The target is a YcfA family protein from Caldicellulosiruptor acetigenus.

Target sequence: MSHIEKLLKNLEENPKHVSFTDLDKILKYFGFERREPKGGSSHVTYSHPLLTEILTIPKGSKHVKPIYAKKALKLINELKNNFGSDKNGL

Starting nanobody binder, numbered sequentially along the chain: QVQLVETGGGLVQAGGSLRLSCATSGFTSGVFRWGWYRQAPGKERELVASINIFGEINYADSVKGRFTISRDNAKNTISLEMNSLKPDDTAVYYCNIRTVYNLGKRNWGQGTQVTVSS

Predicted starting complex, target first:
């Protein structure tokens, strides 16, 4: 099992125990772009060119709150479901 | 770009077995699905088997119980073990991957011919 697969499994099973660094790695693997607002904002944002929703995550602790970990997983699943259906093949 | 090399095809009698292998290289970030596909003459290419990034495996109904897909991430290979082969399994077999960057048309390798004689 690759490193990203291990991180993704942990995100799914233990959303209470996800570090910001690990979530950042997962999001970047799936093509999300991280932005920090000018002026040292208390938040970072993640966007994806194939999604309209932007994920905003507070800075300040080593671990992300479960609500943000779950939102990230929701967006990753939207990429899979909207663009990678096995039923239609190709 | 993603490069795909299929090997292991051949001529086999009905009831026989083959193991296909696919070497993948090039762009590998954002991969969410690895798959085997086939195309018989005069037919559209169809999905045979897939594994997604969450570990979920799917098979076409026509191959369930006879084919097994696997992958080796360290070697960047995808395998298809085919048992109890039938003449209807005759096709060119292709591997491919889905990434967040190739959701449109994908490039395909040469494929490997599988021919099952009765």
């Amino acid at each position: 099992m690759s490193h990203i697969e291990k991180l993704l499994k942990n995100l799914e099973e233990n959303p209470k125990h996800v570090s910001f660094t690990d979530l950042d790695k997962i999001l970047k693997y799936f093509g999300f772009e991280r932005r920090e607002p000018k002026g040292g904002s208390s938040h970072v944002t993640y966007s994806h060119p194939l999604l309209t929703e932007i994920l905003t995550i507070p800075k300040g602790s080593k671990h992300v709150k479960p609500i943000y970990a779950k939102k990230a997983l929701k967006l990753i699943n939207e990429l899979k479901n909207n663009f990678g259906s096995d039923k239609n093949g190709l | 770009q993603v490069q795909l090399v299929e090997t292991g095809g051949g001529l086999v009698q009905a009831g026989g077995s083959l193991r296909l292998s696919c070497a993948t290289s090039g762009f590998t970030s954002g991969v969410f699905r690895w798959g085997w596909y086939r195309q018989a003459p005069g037919k559209e290419r169809e999905l045979v088997a897939s594994i997604n990034i969450f570990g979920e495996i799917n098979y076409a109904d026509s191959v369930k119980g006879r084919f097994t897909i696997s992958r080796d991430n360290a070697k960047n290979t995808i395998s298809l073990e085919m048992n109890s082969l039938k003449p209807d399994d005759t096709a060119v077999y292709y591997c491919n991957i889905r990434t967040v960057y190739n959701l449109g048309k994908r490039n395909w390798g040469q494929g490997t011919q599988v021919t099952v004689s009765s």

All structures here are models, and every gain, loss or preservation of binding is computed rather than measured.

## Mutant 1: positions 98 and 106

With tyrosine in place of Arg98 and asparagine in place of Arg106 in the binder's CDR3, the mutant ranks worse than the starting design, which remains the incumbent. Both arginines hydrogen-bond to the backbone of the target's terminal Leu90, whereas Tyr98 only grazes target Phe83 and Asn106 has no stable partner. Long, positive side chains probably suit this chain end, though the two substitutions cannot be separated.

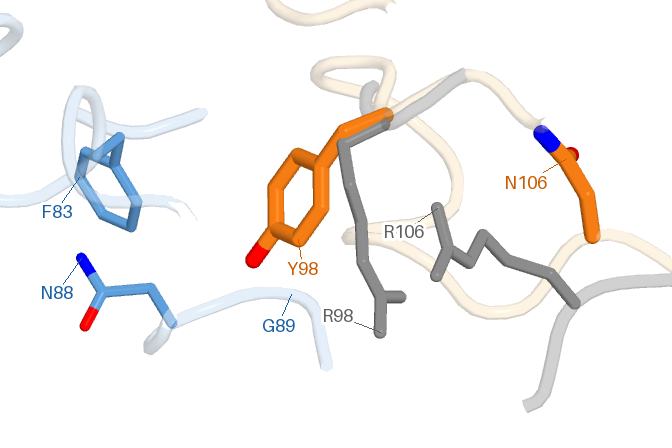
Tyr98 and Asn106 near target Phe83, Asn88 and Gly89, with the old binder overlaid on the new pose (old side chains gray, new ones orange, target residues blue). Here and below, any dashes link polar atoms that lie close in one sampled model; the text counts only contacts that most of the models share.

## Mutant 2: positions 53 and 58

Leucine in place of Ile53 and glycine in place of Asn58, both in CDR2, weaken the modelled interaction. Leu53 keeps isoleucine's contacts with target Glu5, Leu8 and Phe30 and adds Tyr29, while Gly58 gives up only a marginal contact with target Asp86. These changes hardly explain the decline, although glycine may loosen the binder's backbone.

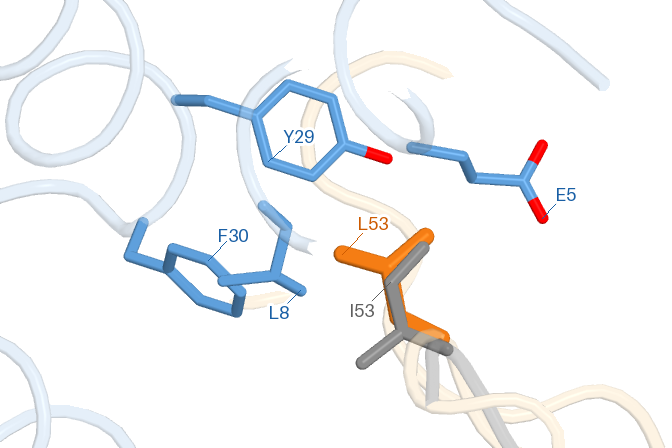
Leucine in place of Ile53, beside target Glu5, Leu8, Tyr29 and Phe30.

## Mutant 3: position 57

Threonine in place of Ile57 in CDR2 is predicted to be very harmful. Ile57 has no lasting contact with the target, yet the mutant cannot be placed reliably in the complex. The contacts offer no explanation; the more hydrophobic isoleucine may help support the binder's own loop.

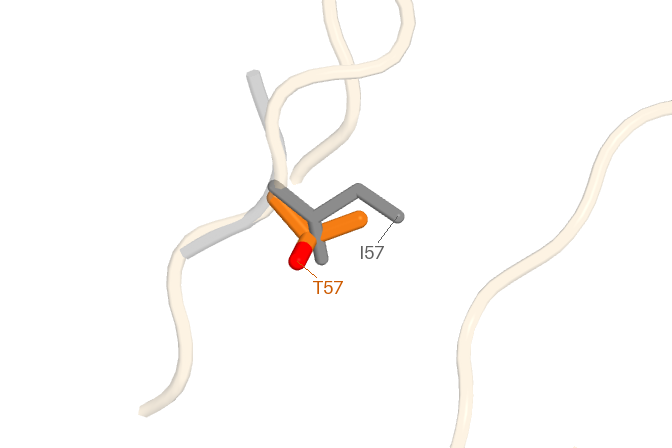
Threonine in place of Ile57, overlaid on the earlier design's pose, with no target residue close enough to show.

## Mutant 4: positions 28 and 30

A mutant with isoleucine in place of Thr28 and asparagine in place of Gly30, both in CDR1, ranks worse. Thr28's faint contact with target Tyr29 disappears, and the backbone hydrogen bond from Gly30 to that tyrosine gives way to Asn30 brushing target Gly31. The binder repositions, gaining a bond from its Asn52 to target Gly84 but losing its Val31 bond to Tyr29 and framework contacts with target Leu90. Here the exchange appears unfavorable.

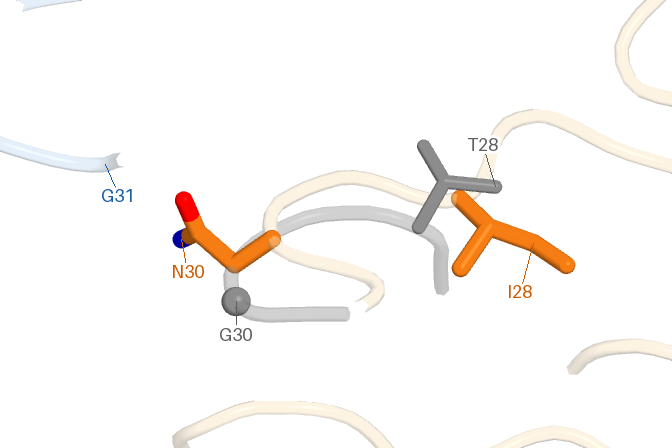
Asn30 and Ile28 with target Gly31, the old binder overlaid on the new pose.

## Mutant 5: position 101

Glutamine in place of Tyr101 in CDR3 is predicted to be harmless, with no real gain, so the incumbent stays. The tyrosine only skims target Gly31 and glutamine finds no partner, suggesting that the ring contributes little in this pose. Binder Arg106 also loses its hydrogen bond to target Leu90 without evident cost.

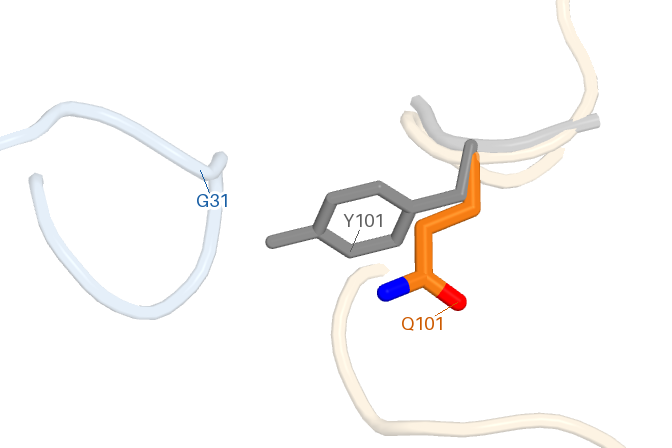
Glutamine in place of Tyr101, near target Gly31.

## Mutant 6: position 56

The modelled interaction gets weaker with proline in place of Glu56 in CDR2. Glutamate forms a salt bridge with target Lys80, which the uncharged proline does not touch. Losing the charge pair is the likely cost, perhaps compounded by proline's rigid backbone, despite new contacts from binder Val100 and Tyr101.

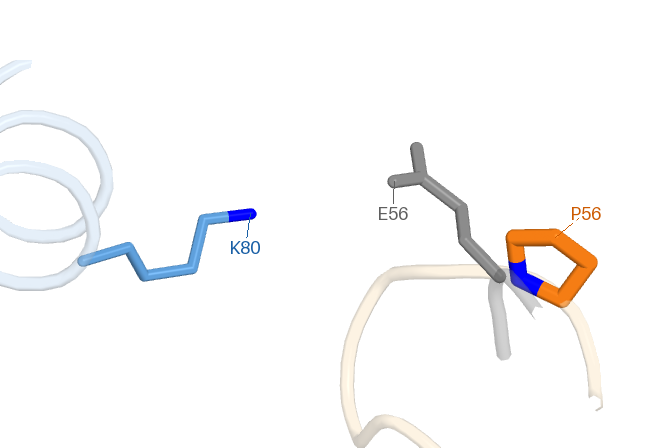
Proline in place of Glu56, with target Lys80.

## Mutant 7: positions 56 and 103

Valine in place of Glu56, combined with phenylalanine in place of Leu103 in CDR3, ranks worse. Phe103 rests against the same hydrophobic target residues as leucine, Leu50 and Phe83, while Val56 forfeits the salt bridge to target Lys80. The result fits a need for an acidic residue at 56, but the larger side chain at 103 may also contribute.

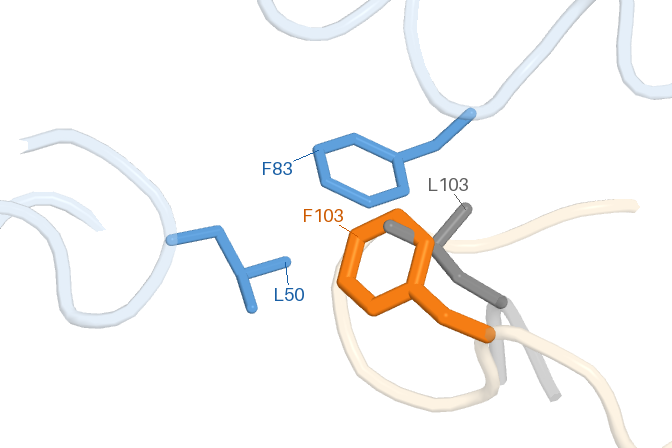
Phenylalanine in place of Leu103, beside target Leu50 and Phe83.

## Mutant 8: positions 28 and 30

Arginine in place of Thr28 and alanine in place of Gly30 make the modelled interaction much weaker. Arg28 finds no partner, and Ala30 only brushes target Tyr29 and Gly31. The binder moves, drawing CDR3 against target His48, Pro49 and Leu50, but the backbone hydrogen bonds from its positions 30 and 31 to target Tyr29 break. The new packing apparently fails to compensate.

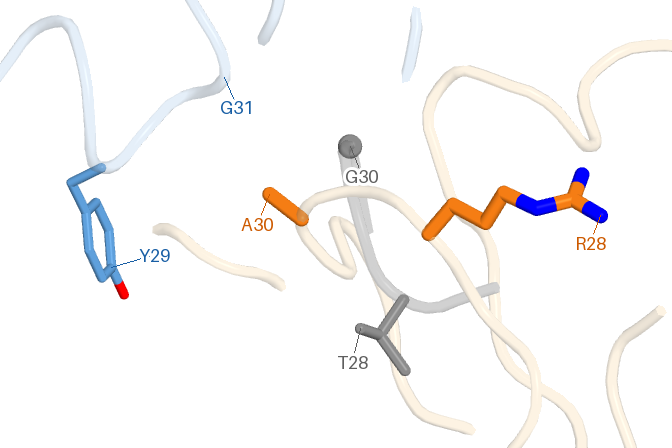
Ala30 and Arg28 with target Tyr29 and Gly31, the old binder overlaid on the new pose.

## Mutant 9: position 104

With lysine in place of Gly104 in CDR3, the mutant ranks better and becomes the incumbent. Neither residue holds a contact with the target. Elsewhere, binder Phe32 meets target Lys80 and binder Val100 leaves target Phe30. The benefit is presumably indirect, perhaps because replacing a flexible glycine restrains the loop.

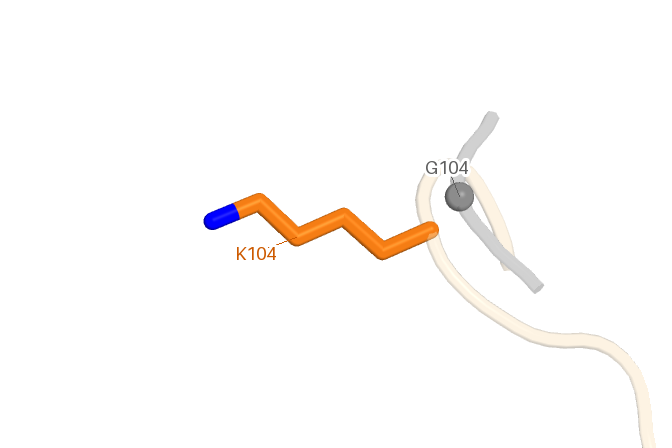
Lysine in place of Gly104, with no target residue close enough to show.

## Mutant 10: positions 30 and 106

Asparagine in place of Gly30 and histidine in place of Arg106 strengthen the modelled interaction, and both are carried forward with Lys104. Neither new residue engages the target consistently, and the old hydrogen bonds to target Tyr29 and Leu90 are lost. The binder instead settles into a different position, where its Phe32 meets target Leu50 and its Arg33 and Asn52 bond to the backbone of target Phe83 and Gly84, respectively. This arrangement probably accounts for the gain, which cannot be assigned to either substitution alone.

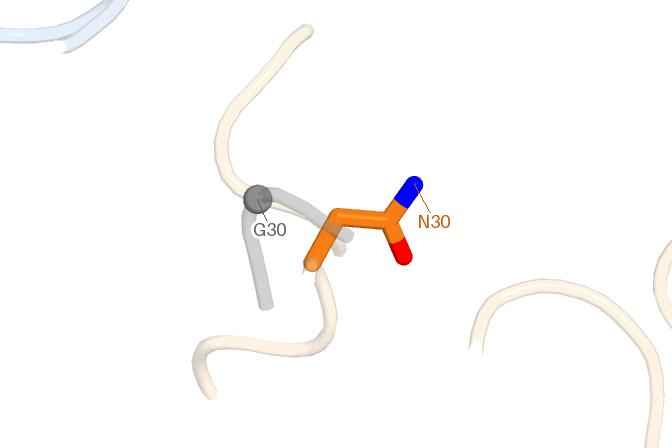
Asparagine in place of Gly30, with the old binder overlaid on the new pose and no target residue close enough to show.

## Mutant 11: position 28

Isoleucine in place of Thr28 is predicted to be helpful and joins the incumbent. Neither side chain engages the target, but the binder's framework Tyr37 gains a hydrogen bond to the backbone of target Gly89, suggesting an indirect effect. Ile28 and Asn30 together rank worse in mutant 4, so their value seems to depend on the accompanying Lys104, His106 or both.

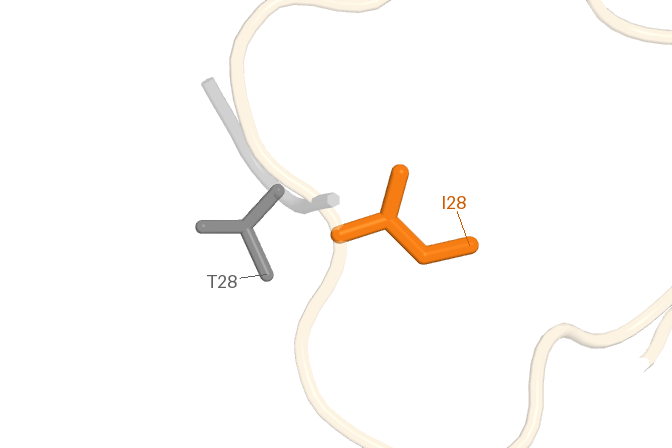
Isoleucine in place of Thr28, with no target residue close enough to show.

## Mutant 12: positions 30 and 53

Histidine in place of Asn30 and leucine in place of Ile53 rank worse than the incumbent. His30 lies more closely against target Gly31, and Leu53 retains packing with target Tyr29 and Phe30 while adding a backbone hydrogen bond to Tyr29. These added contacts leave the decline unexplained. Leu53 also appears in mutant 2, but is never tested alone.

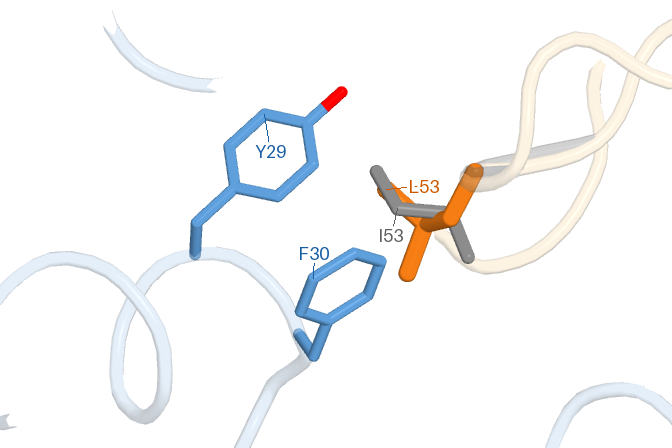
Leucine in place of Ile53, beside target Tyr29 and Phe30.

## Mutant 13: positions 33 and 56

The modelled interaction becomes far weaker with asparagine in place of Arg33 in CDR1 and leucine in place of Glu56. Arg33 hydrogen-bonds to the backbone of target Phe83, Gly84 and Ser85 and pairs with target Asp86; the short, neutral asparagine does none of this. Leu56 merely grazes target Lys80 and Gly84, and binder Arg98 loses the salt bridge it now makes to Asp86. The combined loss of charge pairing plausibly explains the large drop.

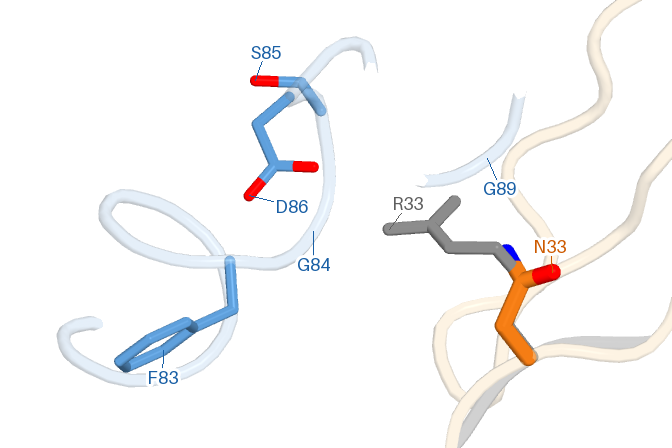
Asparagine in place of Arg33, with target Phe83, Gly84, Ser85, Asp86 and Gly89.

## Mutant 14: position 103

Tryptophan in place of Leu103 ranks far worse. Leucine spans target Leu50 and Phe83, whereas tryptophan keeps only Phe83. Binder Phe32 also loses Leu50, and the bonds from binder Arg33 to target Gly84 and binder Tyr37 to target Gly89 disappear. The indole is probably too bulky for this hydrophobic patch and unsettles its neighbors.

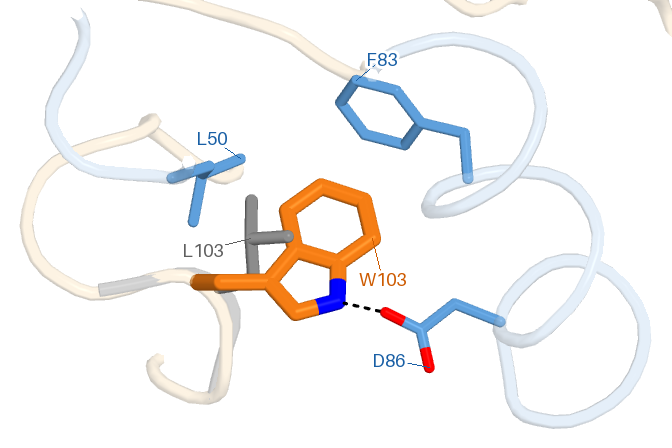
Tryptophan in place of Leu103, with target Leu50, Phe83 and Asp86.

## Mutant 15: positions 52 and 101

Phenylalanine in place of Asn52 in CDR2, together with aspartate in place of Tyr101, is predicted to be strongly harmful. Phe52 leans on target Lys80 but cannot supply asparagine's hydrogen bond to the backbone of target Gly84. Asp101 abandons target Pro49, against which the tyrosine now lies. The binder shifts, and its Arg33 loses bonds to target Phe83 and Gly84. Either substitution could contribute, since the tolerance at 101 in mutant 5 belongs to an earlier pose.

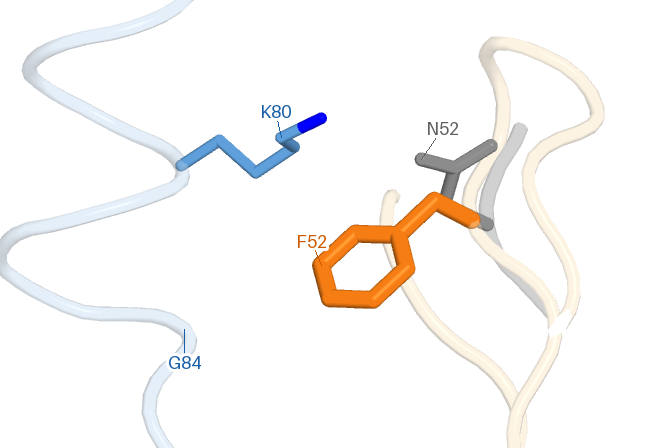
Phenylalanine in place of Asn52 near target Lys80 and Gly84, with the old binder overlaid on the new pose.

## Mutant 16: position 52

Leucine in place of Asn52 weakens the modelled interaction. It contacts target Lys80 and Gly84 but, although similar to asparagine in size, offers no side-chain hydrogen bond. The binder moves, regaining CDR1 bonds to target Tyr29 while its Phe32 leaves target Leu50 and its Arg33 loses the bond to target Phe83. Both hydrophobic replacements at 52 accompany a changed pose, suggesting that the amide helps set the binder's position.

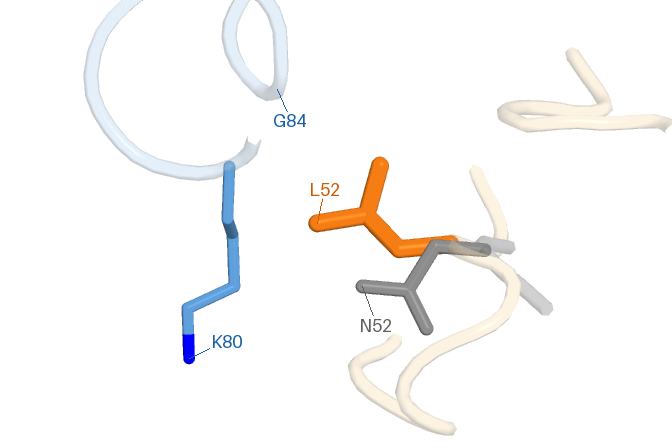
Leucine in place of Asn52 near target Lys80 and Gly84, with the old binder overlaid on the new pose.

## Mutant 17: position 33

The mutant with leucine in place of Arg33 ranks worse. A nonpolar contact with target Asn88 replaces the salt bridge to target Asp86 and the hydrogen bonds to the neighboring backbone. Binder Arg98 and Leu103 pick up target Leu90, which may soften the loss. This single substitution supports a role for arginine's reach, charge and hydrogen-bond donors.

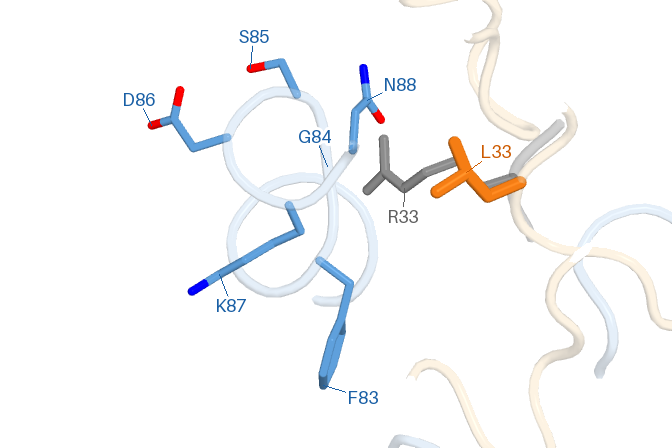
Leucine in place of Arg33, with target Phe83, Gly84, Ser85, Asp86, Lys87 and Asn88.

## Mutant 18: positions 32 and 98

Tyrosine in place of Phe32 in CDR1 and phenylalanine in place of Arg98 rank much worse. In the incumbent, Phe32 sits against target Leu50 and Phe83, and Arg98 forms a salt bridge with target Asp86. The mutant yields no dependable model of the complex, so its contacts are unknown. A hydroxyl in a hydrophobic patch and the loss of a positive charge are both plausible causes.

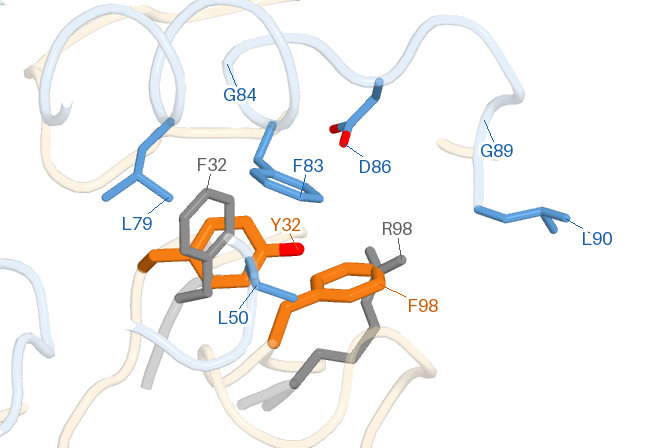
Tyr32 and Phe98 with target Leu50, Leu79, Phe83, Gly84, Asp86, Gly89 and Leu90.

## What the predictions favor

The best design is mutant 11, carrying Ile28, Asn30, Lys104 and His106. It ranks far better than the starting design, and its interface is modelled with confidence.

Final sequence: QVQLVETGGGLVQAGGSLRLSCATSGFISNVFRWGWYRQAPGKERELVASINIFGEINYADSVKGRFTISRDNAKNTISLEMNSLKPDDTAVYYCNIRTVYNLKKHNWGQGTQVTVSS

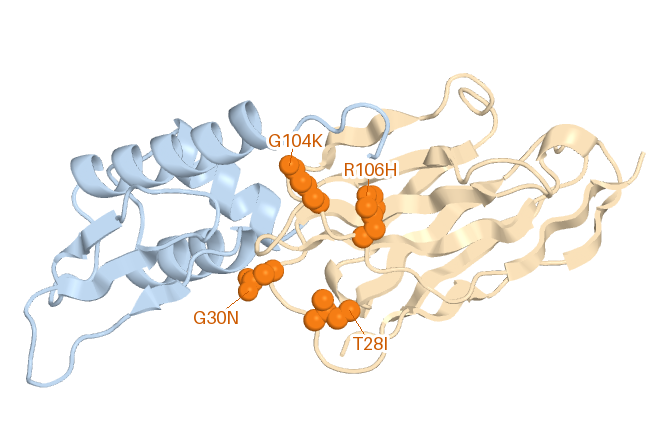
The final complex, with the target pale blue, the binder pale orange and side chains that differ from the start as orange spheres.

The predictions favor polar and charged partners for the target's stretch from Lys80 to Asp86. Binder Arg33 supplies backbone hydrogen bonds and, with Arg98, pairs with target Asp86. The binder's Asn52 amide bonds to target Gly84, and its acidic Glu56 meets target Lys80. Framework Tyr37 and Arg71 add hydrogen bonds to target Gly89 and Tyr29, respectively.

The target's hydrophobic surfaces take nonpolar side chains. Binder Phe32 and Leu103 cover target Leu50 and Phe83, while binder Ile53 and Phe54 together cover target Tyr29, Phe30 and Leu79. Binder Val100 and Tyr101 lie along target His48 and Pro49. None of the four retained substitutions makes a firm contact, so they probably act through loop shape and positioning and are best kept together.

On these predictions, a binder should avoid removing the charges at 33, 56 and 98, placing a hydrophobic residue at 52, enlarging 103 to tryptophan, or putting threonine at 57, even though that position makes no lasting contact with the target.